Mutational analysis of a nanobody designed against UDP-glucose 4-epimerase

The target was UDP-glucose 4-epimerase from Bacteroidota.

Target sequence: MNQIKITALAKDVVRQLQNRHGRLMFHISGGCCDGTQPQCYELGEFRLGEVDIKLGDVCDCAIYTTNDQLAFWKDTELTLDVSPGKGGGFSLEAPLGVRFIMKSSKCALNS

Starting nanobody, numbered sequentially like the target: QVQLVESGGGSVQPGGSLRLSCVVSGYTSSITVMGWFRQVPGKGLEWVSGIRIKYGDTYYADSVKGRFTISQDNAKNTVYLQMNSLKPEDTAMYYCAADDYISEDLLGFEYWGKGTQVTVSS

All structures and effects on binding were predicted by computation, and none was measured experimentally.

Variant 1. The starting design, as the first baseline, received p.Asp57Asn + p.Tyr59Arg + p.Asp99His + p.Ile102Thr. In CDR2, Asp57 had formed a salt bridge with target Arg20, and Tyr59 had rested on target Gly89, Phe90, Ala94 and Pro95. In CDR3, Asp99 had paired with target Arg47, while Ile102 had packed against target Tyr41, Glu45 and Phe90 and made backbone hydrogen bonds with target Glu45 and Arg47. Under these mutations, predicted affinity fell sharply. No reliable pose emerged, plausibly because two salt bridges and two packing groups were disturbed together.

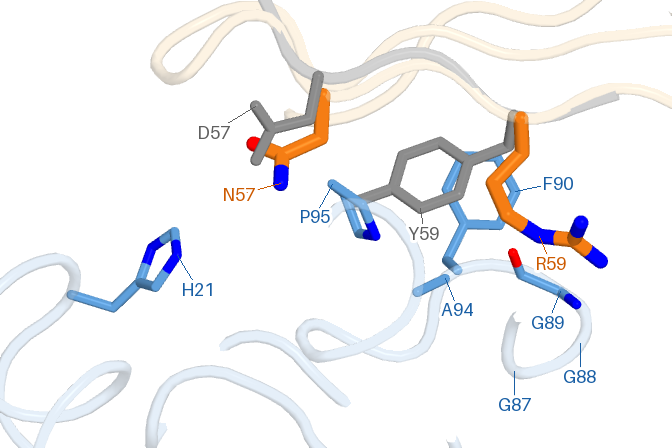
Binder p.Tyr59Arg and p.Asp57Asn overlaid on the baseline pose near target His21, Phe90 and Pro95, with old side chains gray, new ones orange and target residues blue. Throughout, dashed lines are the polar contacts of just the one model drawn; the text follows the consensus of the predictions, so the two can differ.

Variant 2. p.Val33Ala + p.Ile102Ala shortened two side chains, in CDR1 and CDR3, that had both touched target Phe90. Introducing them brought a steep decline in predicted binding. The complex could not be modelled with confidence, perhaps because two methyl groups covered too little of that aromatic ring.

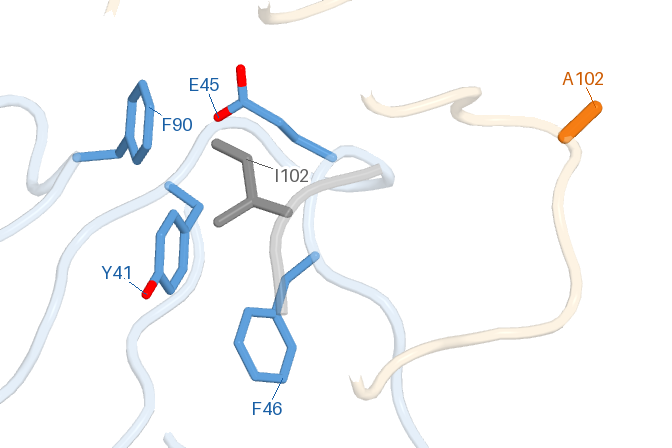
Binder p.Ile102Ala overlaid on the baseline pose beside target Tyr41, Glu45 and Phe90.

Variant 3. p.Tyr101Phe + p.Ile102Leu removed the hydroxyl from Tyr101, which had lain against target Arg47, and moved the branch point of the side chain beside target Tyr41 and Phe90. In short, the prediction was much worse. Placement of the binder was uncertain, and the contacts did not explain why such conservative changes cost so much.

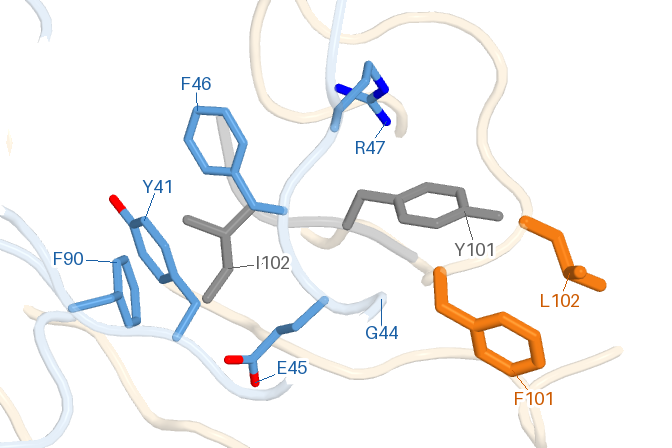
Binder p.Ile102Leu and p.Tyr101Phe overlaid on the baseline pose near target Tyr41, Arg47 and Phe90.

Variant 4. p.Ser103Thr + p.Asp105Asn altered two CDR3 residues. Ser103 had grazed target Phe46 and Arg47, and Asp105 had made no stable contact. The computed reading was a large loss in affinity. No dependable pose was found, and an effect on loop shape was one possible cause.

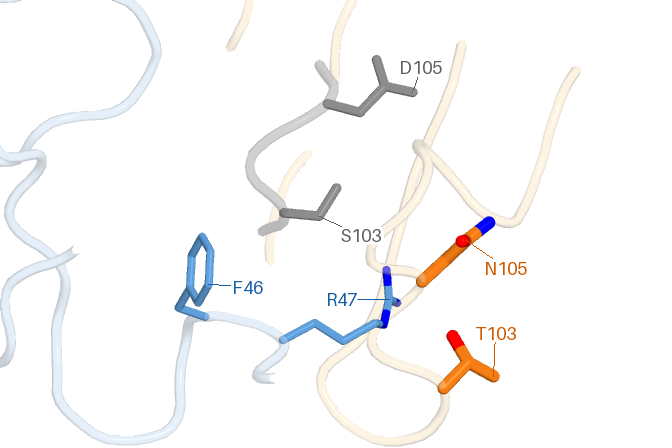
Binder p.Ser103Thr and p.Asp105Asn overlaid on the baseline pose, with target Phe46 and Arg47.

Variant 5. p.Arg52Lys + p.Ser103Glu changed the same lightly engaged serine and CDR2 Arg52, which had paired with target Glu45, hydrogen bonded to the target Phe90 backbone and packed against target Phe90 and Leu92. This variant was predicted to be a stronger binder and became the baseline. Lys52 kept both polar interactions, while Glu103 packed against target Arg47 and formed a salt bridge with it as binder Asp99 lost its own. Glutamate may have been better placed to reach that charge, although neither mutation was tested alone.

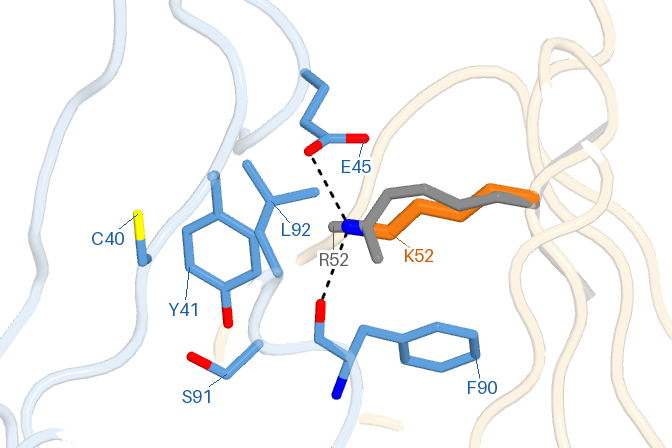
Binder p.Arg52Lys beside target Glu45, Phe90 and Leu92.

Variant 6. p.Tyr55Phe + p.Tyr59Arg replaced two CDR2 tyrosines. Tyr55 had packed against target Arg20 and His21 and hydrogen bonded to the backbone of the former, and Tyr59 had covered the target patch around Phe90 and Pro95. With both made, binding was expected to be far poorer. No confident pose remained. Phenylalanine lacked the hydrogen-bonding hydroxyl, and arginine probably suited the nonpolar patch badly.

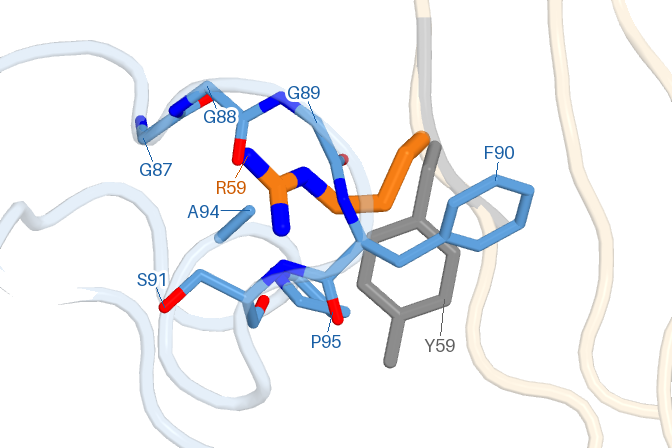
Binder p.Tyr59Arg overlaid on the baseline pose near target Gly89, Phe90 and Pro95.

Variant 7. p.Lys52Arg + p.Ile102Gly restored arginine opposite target Glu45 and removed the side chain contacting target Tyr41, Glu45 and Phe90. Under this pair, modelled affinity dropped steeply. The pose was unreliable. Because the starting design had accommodated Arg52, the likelier cause was glycine, which offered little packing and more flexibility.

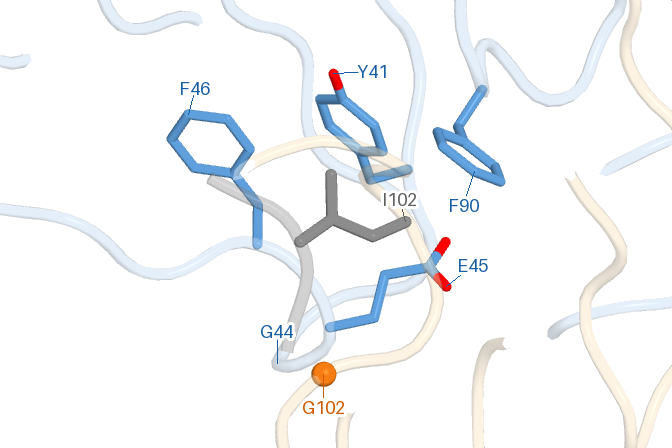
Binder p.Ile102Gly overlaid on the baseline pose beside target Tyr41, Glu45 and Phe90.

Variant 8. p.Gly50Asp + p.Asp99Leu + p.Tyr101Phe + p.Glu103Asp changed CDR2 Gly50, which had brushed target Phe90, and three residues around target Arg47. Of these, Asp99 had touched it lightly, Tyr101 had packed against it and Glu103 had paired with it. Introducing the set produced a marked decline in predicted binding. No convincing complex formed, possibly because a charge was placed beside the target's phenyl ring or the shorter Asp103 missed its partner.

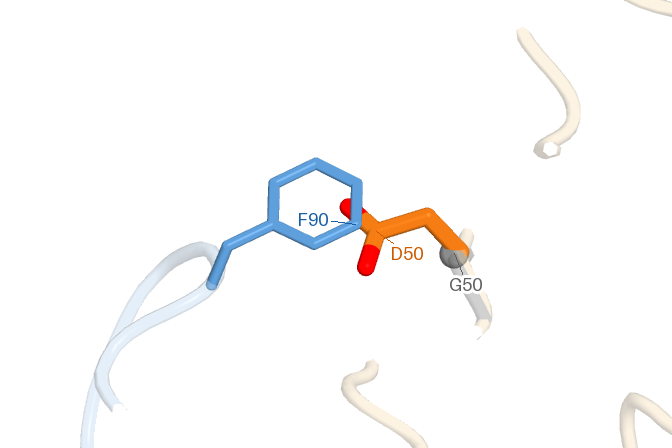
Binder p.Gly50Asp overlaid on the baseline pose next to target Phe90.

Variant 9. p.Lys52Arg + p.Ile102Tyr exchanged the lysine paired with target Glu45 and enlarged the residue lying against target Tyr41 and Phe90. Put briefly, the computed result was far worse. The binder could not be placed confidently, so no contacts were available to explain the loss.

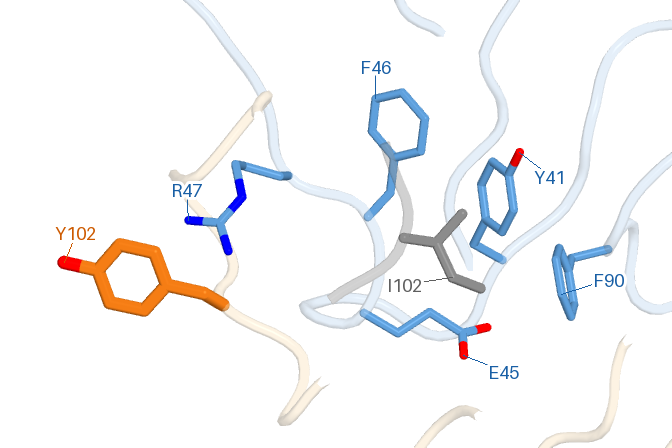
Binder p.Ile102Tyr overlaid on the baseline pose near target Tyr41, Phe46 and Phe90.

Variant 10. p.Thr32Arg + p.Lys52Arg + p.Asp57Tyr + p.Ile102Tyr repeated that pair with two additions. CDR1 Thr32 had made no lasting contact, and Asp57 had paired with target Arg20 and touched target Pro95. The prediction read as a gain in affinity, and all four mutations entered the baseline. Arg32 packed against target Glu45, Arg52 kept the salt bridge to it, and Tyr102 added target Phe46 to its contacts. Tyr57 gave up the salt bridge but hydrogen bonded to target His21 and packed against target His21, Leu92 and Pro95. Binder Tyr55 gained hydrogen bonds to target His21 and Glu42, while binder Trp47, Tyr59 and Lys65 each lost some packing. Comparison with variant 9 pointed to Arg32, Tyr57 or both, probably through their added contact.

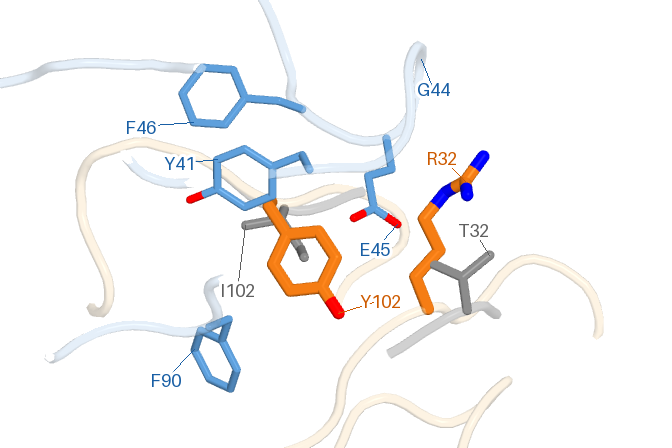
Binder p.Ile102Tyr and p.Thr32Arg near target Tyr41, Glu45, Phe46 and Phe90.

Variant 11. p.Lys54Arg + p.Tyr101Phe changed CDR2 Lys54, which had only skimmed target Glu42, and Tyr101, which had rested on target Glu45 and Arg47. The variant was predicted to be a much weaker binder than the baseline. Arg54 formed a salt bridge with target Glu42, but CDR3 rearranged. Phe101 moved onto target Tyr41, Glu45, Phe46 and Phe90, and binder Tyr102 shifted to target Arg47, losing its backbone hydrogen bond to target Glu45. This slip probably outweighed the new salt bridges, including one from binder Asp100 to target Arg47.

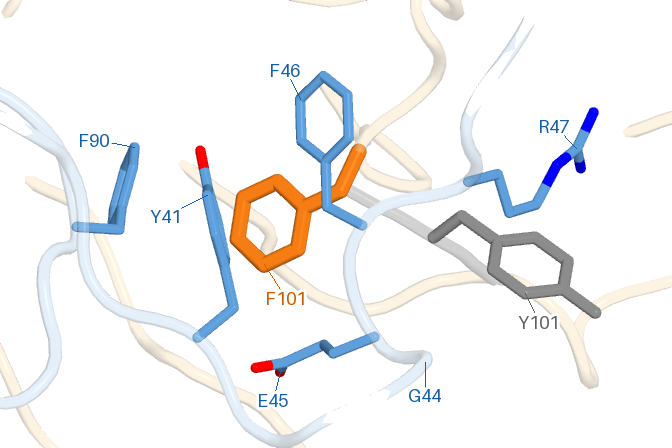
Binder p.Tyr101Phe among target Tyr41, Glu45, Arg47 and Phe90.

Variant 12. p.Ile53Trp + p.Tyr55His enlarged a CDR2 residue with no steady contact and replaced the tyrosine hydrogen bonded to target His21 and Glu42. With these changes, binding was expected to be much poorer. The pose was uncertain. Histidine may have been too short to bridge both partners, or Trp53 may have distorted the loop.

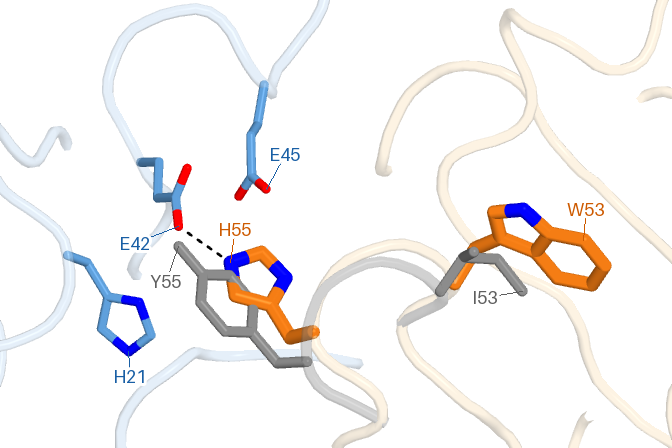
Binder p.Tyr55His and p.Ile53Trp with target His21, Glu42 and Glu45.

Variant 13. p.Arg52Asp + p.Tyr57Phe + p.Tyr101Phe + p.Leu106Phe altered the residues that had, respectively, paired with target Glu45, hydrogen bonded to target His21, lain against target Glu45 and Arg47, and touched target Phe90. Under the four mutations, computed affinity moved far downward. No trustworthy pose resulted. Repulsion between Asp52 and target Glu45 was a plausible contributor, as was the loss of two hydroxyls.

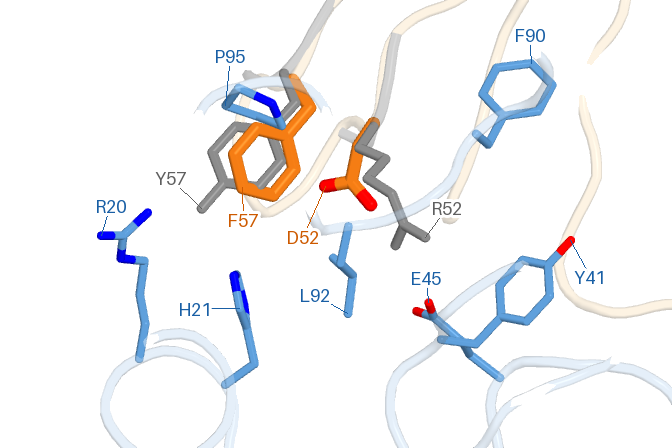
Binder p.Tyr57Phe and p.Arg52Asp overlaid on the baseline pose near target His21, Glu45 and Phe90.

Variant 14. p.Val33Pro + p.Gly108Glu replaced the valine touching target Phe90 and a CDR3 glycine with no persistent contact. Introducing them improved predicted binding, and both joined the baseline. Pro33 still packed against target Phe90, and Glu108 made no stable contact. Binder Glu104 gained packing on target His27, while binder Trp47 and Tyr57 lost contact with target Phe90 and Leu92, respectively. These shifts did not clearly explain the gain, though either mutation might have stiffened its loop.

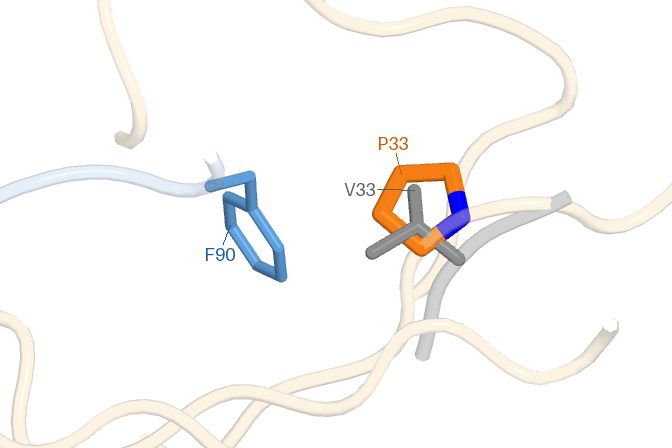
Binder p.Val33Pro against target Phe90.

Variant 15. p.Gly50Leu + p.Tyr102Gly added bulk at a position marginally touching target Phe90 and removed the ring lying against target Tyr41, Glu45, Phe46 and Phe90. In brief, the prediction was much worse. No pose could be assigned confidently. Glycine presumably left that aromatic surface uncovered, and Leu50 may have crowded it.

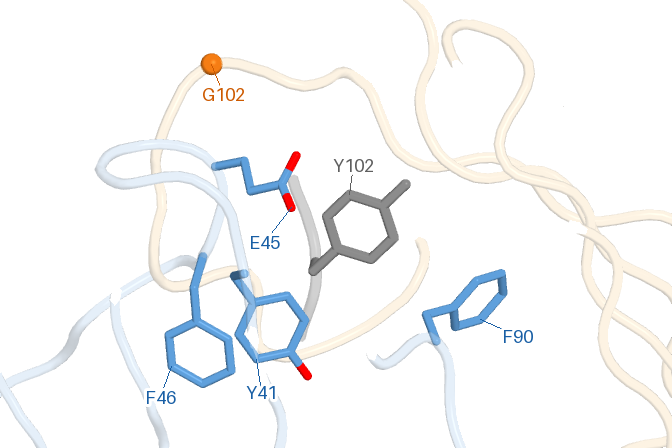
Binder p.Tyr102Gly overlaid on the baseline pose beside target Tyr41, Phe46 and Phe90.

Variant 16. p.Thr58Ser + p.Tyr102Ser trimmed CDR2 Thr58, which had grazed target Lys86, and the same extensively packed tyrosine. The computed reading was a severe loss in affinity. The complex was again poorly defined, consistent with every earlier variant carrying a small residue at binder position 102.

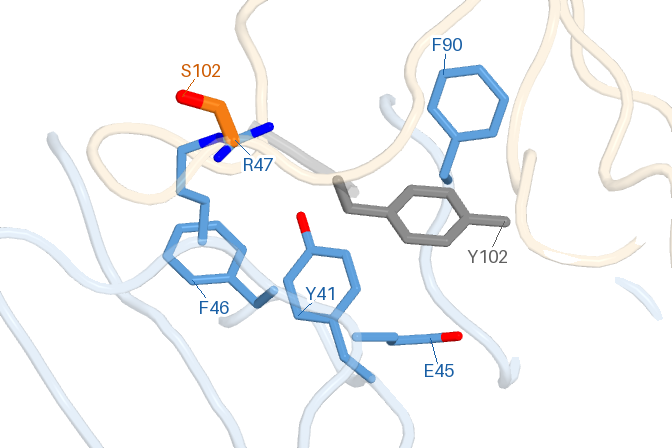
Binder p.Tyr102Ser overlaid on the baseline pose near target Tyr41, Phe46 and Phe90.

Variant 17. p.Thr28Ile + p.Arg32Thr + p.Tyr57Asp + p.Tyr102Ile changed a CDR1 threonine with no steady contact and reverted three residues. Arg32 had touched target Glu45, Tyr57 target His21 and Pro95, and Tyr102 the target's aromatic cluster. The variant was modelled as a far weaker binder. Ile102 preserved the tyrosine's contacts and Asp57 regained the salt bridge with target Arg20, but Ile28 and Thr32 made no stable contact. Hydrogen bonds were lost between position 57 and target His21, and between binder Tyr59 and the backbone of target Phe90 and Ser91. The salt bridge apparently did not compensate.

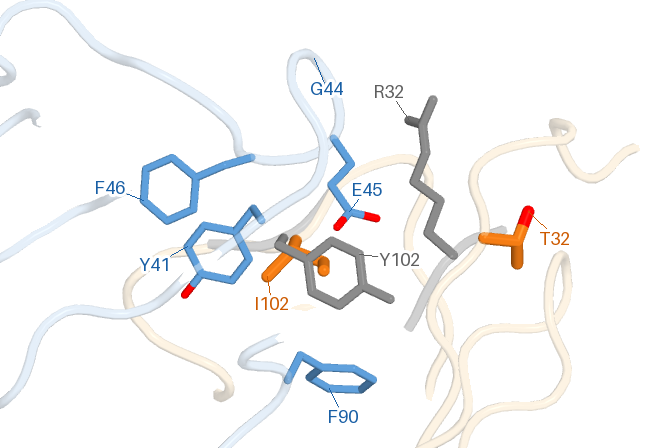
Binder p.Tyr102Ile and p.Arg32Thr near target Tyr41, Glu45 and Phe90.

Variant 18. p.Tyr59Ala + p.Tyr101Asp removed two rings. Tyr59 had packed against target Gly89, Phe90 and Ala94 and hydrogen bonded to that loop's backbone, while Tyr101 had rested on target Glu45 and Arg47. With both replaced, binding was expected to be far poorer. No reliable pose was obtained, probably reflecting lost packing and perhaps an acid placed near target Glu45.

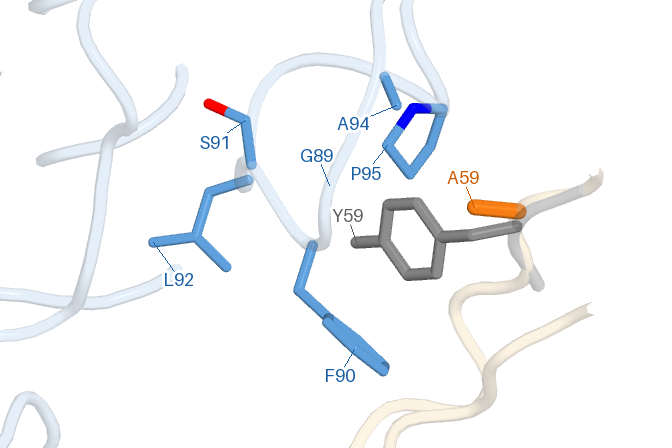
Binder p.Tyr59Ala overlaid on the baseline pose near target Phe90, Ser91 and Ala94.

Variant 19. p.Arg52Lys + p.Tyr55Trp exchanged the arginine paired with target Glu45 and the tyrosine bridging target His21 and Glu42. Under this pair, predicted affinity fell substantially. Both new residues kept their predecessors' interactions and binder Tyr57 regained target Leu92, although binder Tyr59 lost its hydrogen bond to the target Phe90 backbone. The contacts did not account for so large a drop.

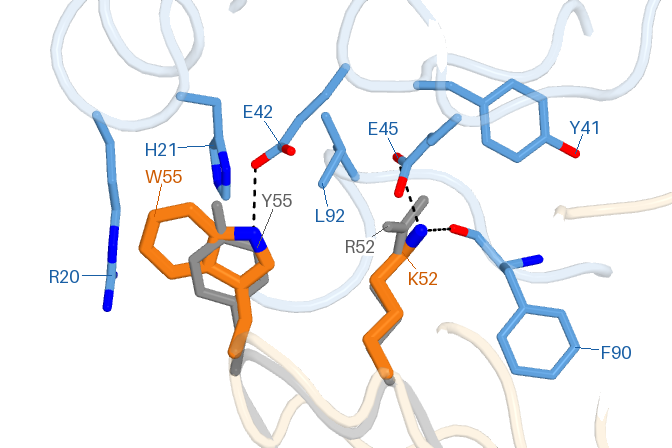
Binder p.Arg52Lys and p.Tyr55Trp near target His21, Glu42, Glu45 and Phe90.

Variant 14 was the best design overall, with a confidently modelled interface and predicted binding far better than at the start. It carried p.Thr32Arg + p.Val33Pro + p.Asp57Tyr + p.Ile102Tyr + p.Ser103Glu + p.Gly108Glu.

Final sequence: QVQLVESGGGSVQPGGSLRLSCVVSGYTSSIRPMGWFRQVPGKGLEWVSGIRIKYGYTYYADSVKGRFTISQDNAKNTVYLQMNSLKPEDTAMYYCAADDYYEEDLLEFEYWGKGTQVTVSS

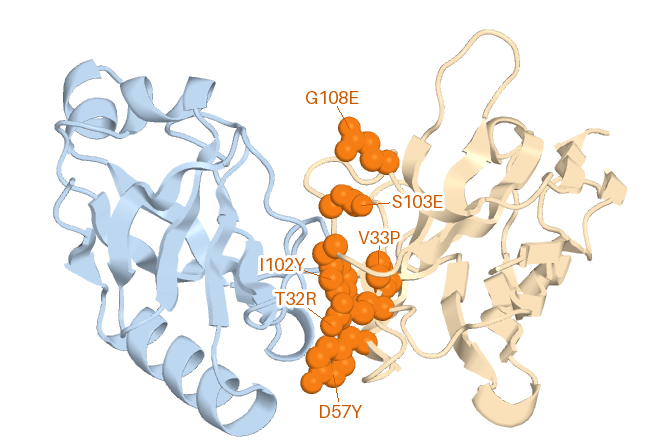
The final complex, with the target pale blue, the binder pale orange and side chains that differ from the start as orange spheres.

The predictions favored surrounding target Phe90 with nonpolar and aromatic side chains, supplied by binder Pro33, Tyr59, Tyr102, Leu106 and Phe109. Binder position 102 suited tyrosine or isoleucine, depending on the other mutations, with its backbone hydrogen bonded to target Glu45 and Arg47. Target Glu45 called for a basic residue at binder position 52, with Arg32 alongside, and target Arg47 for acids at binder positions 99 and 103. Binder tyrosines 55, 57 and 59 combined packing with hydrogen bonds to target His21, Glu42 and the Phe90 loop.

The predictions disfavored small residues at binder position 102, an acid at 52, larger residues at 50, and replacement of Tyr55, Tyr59 or Tyr101, even by another aromatic where that was tried. Because every variant combined mutations, these preferences remained inferences about individual positions.